Side-chain changes in a minibinder against Nisaea molybdopterin-guanine dinucleotide biosynthesis protein A

The starting design is a helical, 66-residue minibinder that lays its second helix across a largely hydrophobic patch on molybdopterin-guanine dinucleotide biosynthesis protein A from Nisaea. All structures and binding outcomes here are computed, not measured.

Target: MTAIAALLLVSASLPASASSRHAGYYYPDTVSEEQYVSKAQKIPQATRESRLAFVSGVAKSVSERPYPPQRAMFAKGGDAEKLIIVSLYDDHMTTLAQARAVLALMTNVARTTKILRELQVESLFNFLDFCKMLGFTELTISDGRTYAHRFVIE

Starting binder: MSEEEKARKRKKKFLKNLLKKNPKLSPFELVVIISYVEYAVKEGGDEDDEEAKEILKLAKKELKNQ

On helix 2, the binder's F28, V31 and V32 gather around target M133, while its S35 hydrogen-bonds to the backbone of target Q41. Helix 1 rests against target E118 to Q120, and L63 on helix 3 reaches target P44 and Q45.

Consider E29F/L63Y, which is predicted to worsen binding sharply. Originally, E29 lies against target I115, and the backbone of L63 hydrogen-bonds to target Q45. The two rings may be too bulky, but the variant cannot be placed reliably enough to tell. The starting design stays.

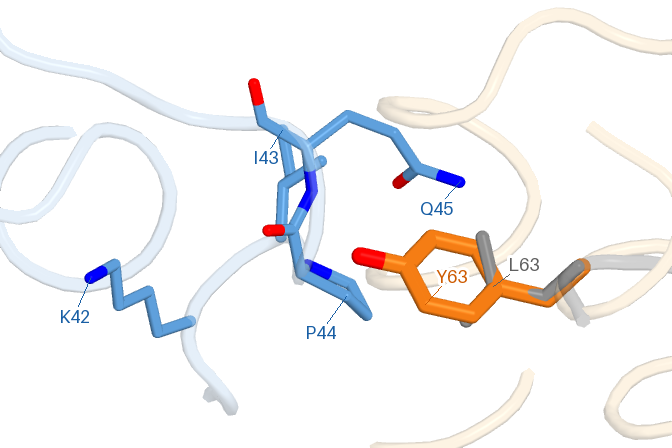
L63Y near target K42, I43, P44 and Q45, with the variant overlaid on the earlier pose, the old side chain gray, the new one orange and target residues blue. Throughout, dashed lines are the polar contacts of just the one model drawn; the text counts only contacts that most of the models share.

With P27L/F28L/S35N, predicted affinity rises, making this the best design so far. Where proline met target Q45, L27 reaches target S50 and L134. L28 keeps target F130 and trades the ring's other partners for target A110. N35 retains the hydrogen bond to target Q41 and adds target M133, while the binder's L18 and L25 settle against target I115. The hydrophobic face seems better seated, though no single change can take the credit.

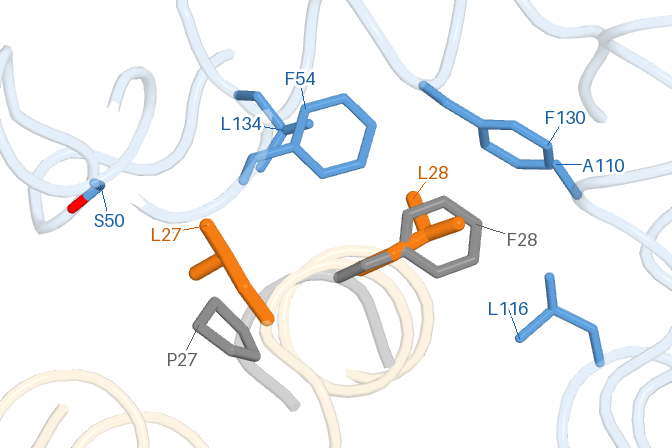
F28L and P27L among target S50, F54, A110, F130 and L134, with the old binder overlaid on the new pose.

The V31A/D46E variant should bind more tightly than the best design so far, and is carried forward. A31 keeps target I43 and M133 but gives up target L134, which the binder's L28 picks up. Its L27 also gains target I43. Loop position 46 makes no lasting contact either way, so a plausible reading is that alanine lets its neighbors fit more closely.

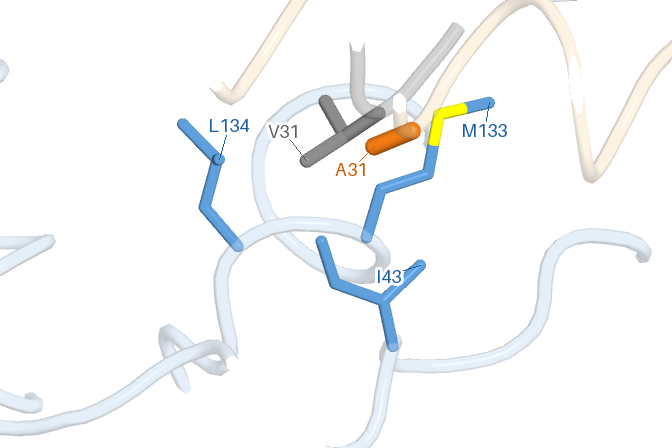
V31A beside target I43, M133 and L134.

Consider F14I/L25S/Y39F, where modelled binding is much weaker. I14 still meets target E118, but S25 loses target I115, and F39 loses target K39 while keeping target L124. Uncovering a hydrophobic residue and removing the tyrosine hydroxyl could both contribute.

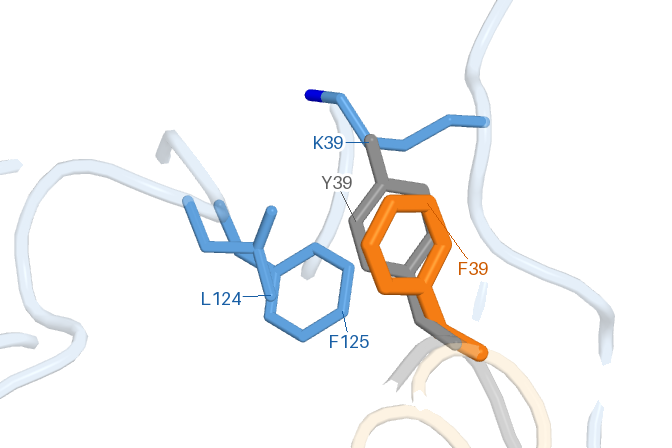
Y39F with target K39, L124 and F125.

Changing the binder by L15K/L27F lowers its predicted affinity. F27 keeps leucine's partners and adds target Q45 and A46, but K15 leaves target L119, and the binder's K11 loses its hydrogen bond there. The ring's extra contacts may not make up for a disturbed helix 1.

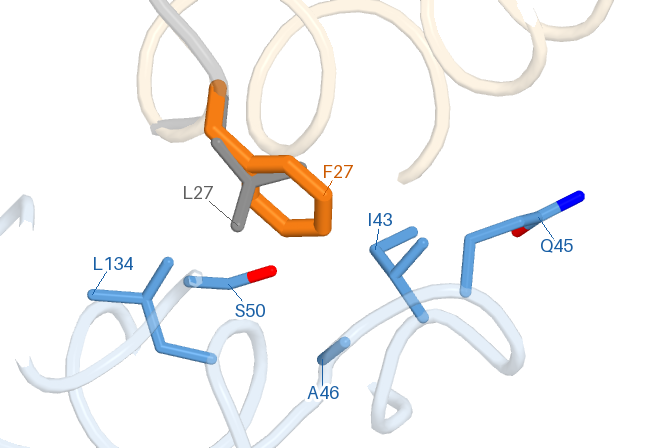
L27F among target I43, Q45, A46, S50 and L134.

The L15Y/V32F/I33V variant is expected to bind less tightly than the best design so far. Y15 adds a hydrogen bond to the backbone of target L119, and F32 exchanges target L116 for target L119, V121 and F125. However, binder positions 33 and 18 both lose target I115, which may outweigh those gains.

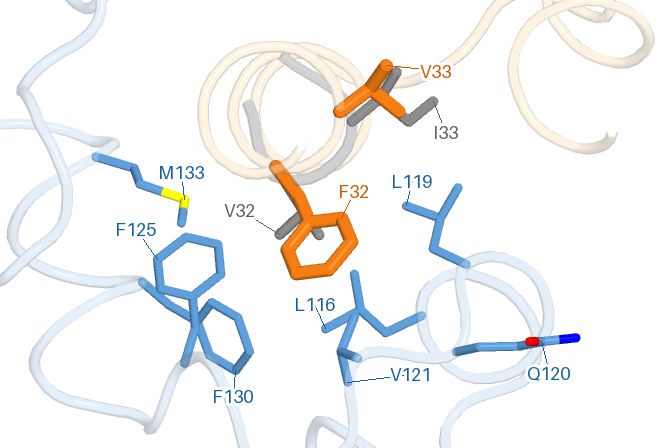
V32F and I33V near target L116, L119, V121, F125, F130 and M133.

Take E29L/Y39W/L63E, which is computed to weaken binding greatly. The replaced residues touched target I115, target K39 and L124, and target I43 and Q45, respectively. A charge beside target I43 could be costly, but with no dependable pose the cause remains open.

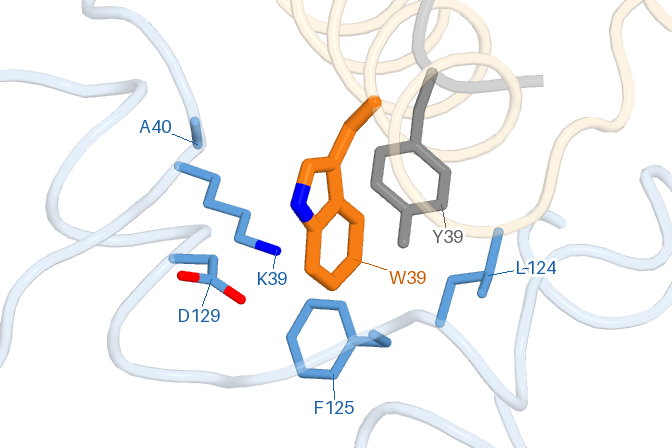
Y39W with target K39, A40, L124, F125 and D129.

With K11P/A31Y, predicted affinity falls steeply. P11 loses lysine's hydrogen bond to the backbone of target L119 and may distort helix 1. Y31 adds target A46 and L134, while the binder's L27 loses target I43 and L134, suggesting that the ring displaces its neighbor.

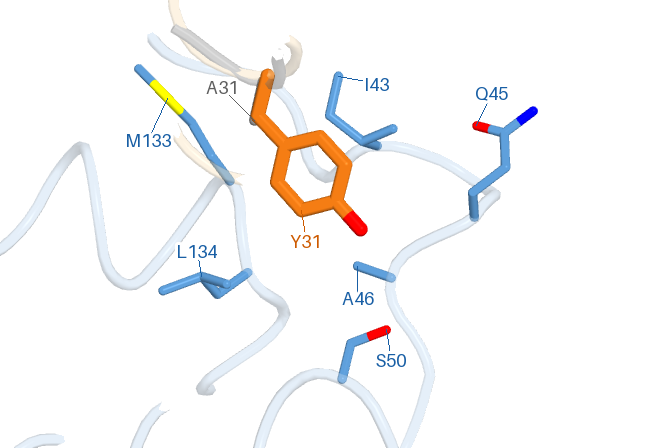
A31Y among target I43, A46, M133 and L134.

The L15N/I33W/N35W variant is predicted to bind far less tightly than the best design so far. Previously, L15 covered target L119, I33 covered target I115, and N35 fitted against target A40, Q41, F125 and M133. No trustworthy bound arrangement emerges, so crowding by the tryptophans is only a guess.

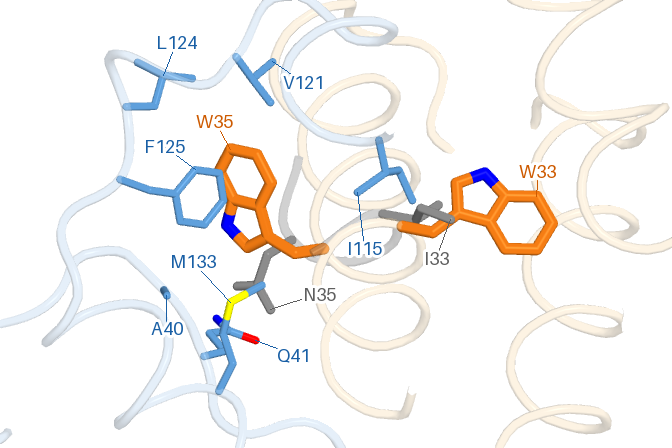
N35W and I33W near target A40, Q41, I115, F125 and M133.

Consider L27P/E62R, which brings a large drop in predicted binding. Restoring proline keeps target S50 and adds target A53, but surrenders target I43 and L134. The binder's A31 and V32 also lose hydrophobic contacts. Position 62 has no lasting contact in either form, making the proline the likelier cause.

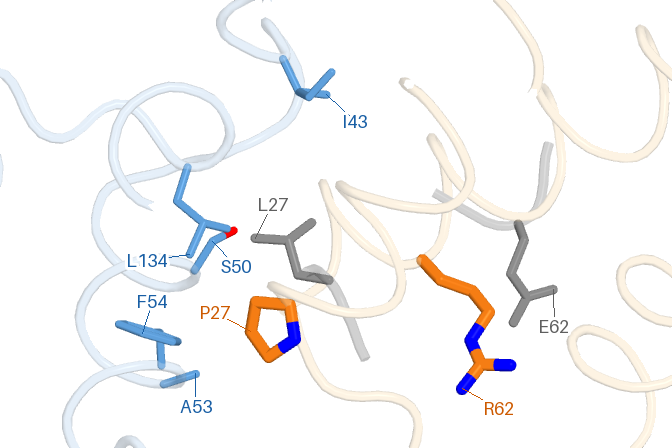
L27P and E62R with target I43, S50, A53, F54 and L134.

With A40T/V41A, computed affinity rises, and this becomes the best design so far. Neither old residue held the target; now T40 just grazes target L124 and A41 stays clear. Elsewhere, the binder's F14 gains target I115 and its Y39 loses target L124. These contacts don't really explain the improvement.

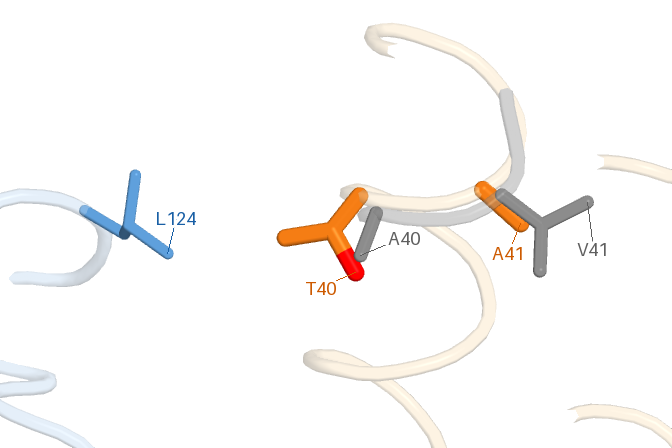
A40T and V41A with target L124.

The L15A/G44F variant is expected to bind about as well as the best design so far, and is not kept. A15 gives up target L119, while position 44 stays off the interface. That leucine contact therefore looks dispensable here.

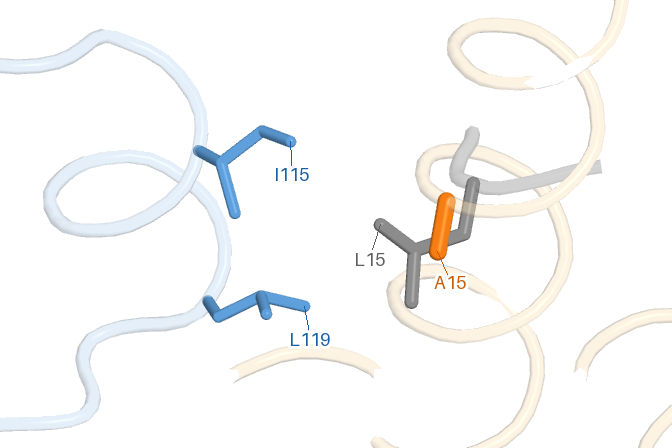
L15A near target I115 and L119.

Consider F14H/E29N/I33L, which worsens modelled binding. All three original side chains lean on target I115, whereas their replacements only brush the target. The binder's K11 also loses its hydrogen bonds to target L119 and Q120, so this whole edge appears to loosen.

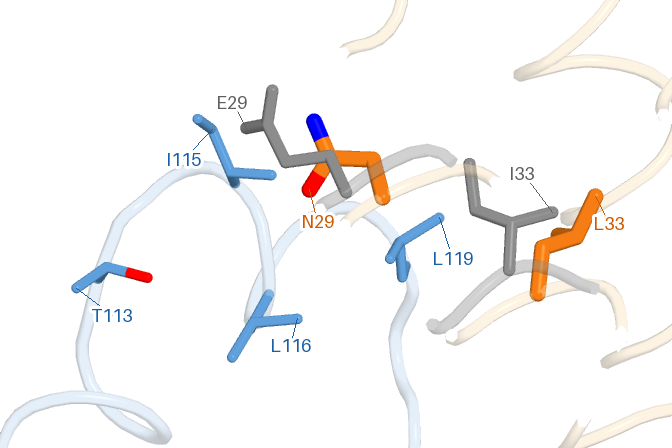
E29N and I33L near target T113, I115, L116 and L119.

Under F14A/L28K/K64T, predicted affinity holds steady, so the best design so far stands. K28 keeps target F130 and L134, adds target F54 and hydrogen-bonds to the backbone of target A110. Its methylene chain probably stands in for leucine while the amine finds a polar partner. A14 trades target I115 and E118 for target L119, and position 64 still only skims target Q45.

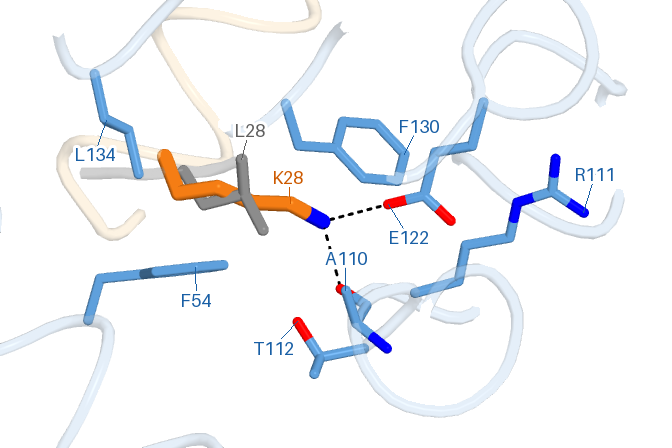
L28K among target F54, A110, F130 and L134.

The K11F/L63N variant is predicted to bind less tightly than the best design so far. F11 lies against target E118 and L119, but its ring cannot supply lysine's hydrogen bonds. N63 keeps target Q45 and loses target I43. Either loss could matter.

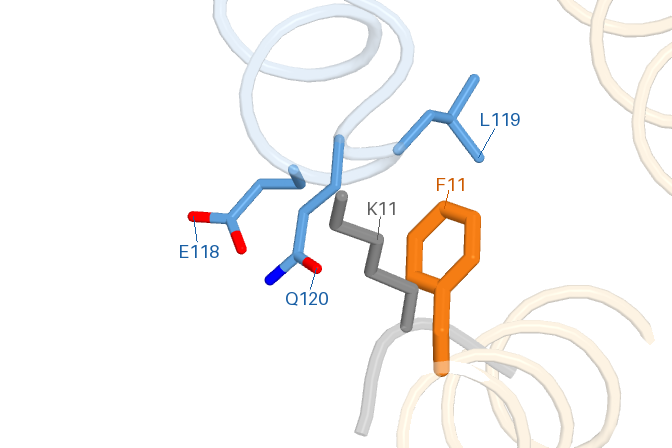
K11F beside target E118, L119 and Q120.

Consider L27S/A31L/I33L, for which computed binding is far worse. S27 loses target I43, S50 and L134, and L33 loses target I115. L31 adds target A46 and L134, much as tyrosine did, but the binder's L25, L28 and L63 each shed a contact. Bulk at 31 apparently cannot replace the packing lost around it.

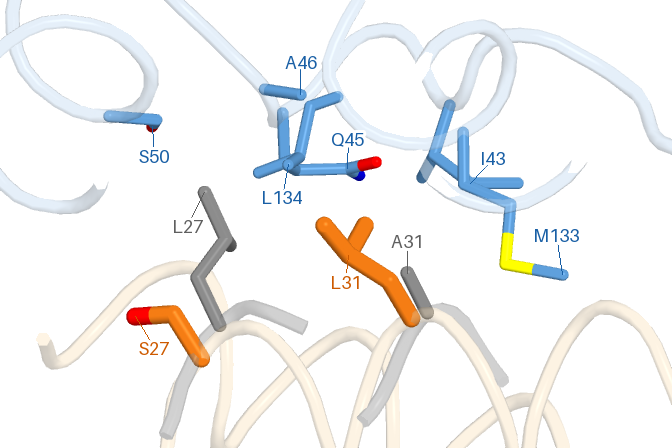
A31L and L27S among target I43, A46, S50, M133 and L134.

The best design overall carries P27L/F28L/V31A/S35N/A40T/V41A/D46E. It has a confidently modelled interface and is predicted to bind far better than the start.

Final binder: MSEEEKARKRKKKFLKNLLKKNPKLSLLELAVIINYVEYTAKEGGEEDDEEAKEILKLAKKELKNQ

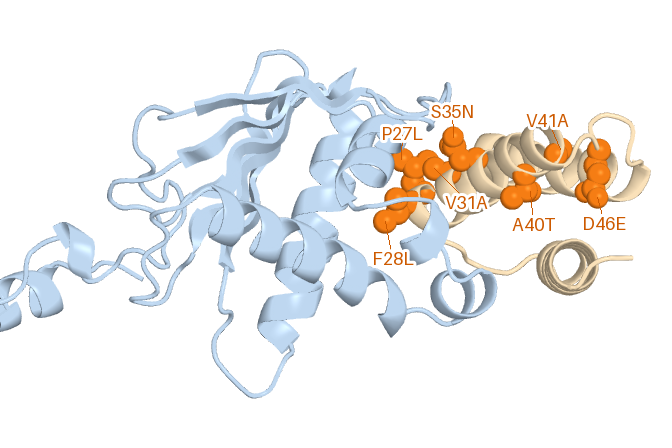
The final complex, with the target pale blue, the binder pale orange and side chains that differ from the start as orange spheres.

Since every variant combines changes, preferences at single positions are inferences. The predictions favor a binder whose helix 2 covers target I43, F130, M133 and L134 with modest hydrophobic side chains: leucine at 27, alanine at 31 and valine at 32. Position 28 suits leucine, though lysine appears tolerated. Beside this core, they favor keeping target I115 covered by the binder's L18, L25, E29 and I33, with its Y39 against target K39 and its L63 against target I43. The preferred polar anchors are the binder's K11 and N35, which hydrogen-bond to the backbones of target L119 and Q41.

Binder positions 14 and 15 seem more forgiving, since each accepts alanine alongside other changes. The predictions argue against proline or serine at 27, bulky residues at 31 to 33 or 35, and changes that remove the hydrogen-bond anchors or uncover target I43 and I115. A larger side chain that gains contacts can still leave predicted binding worse when its neighbors lose theirs.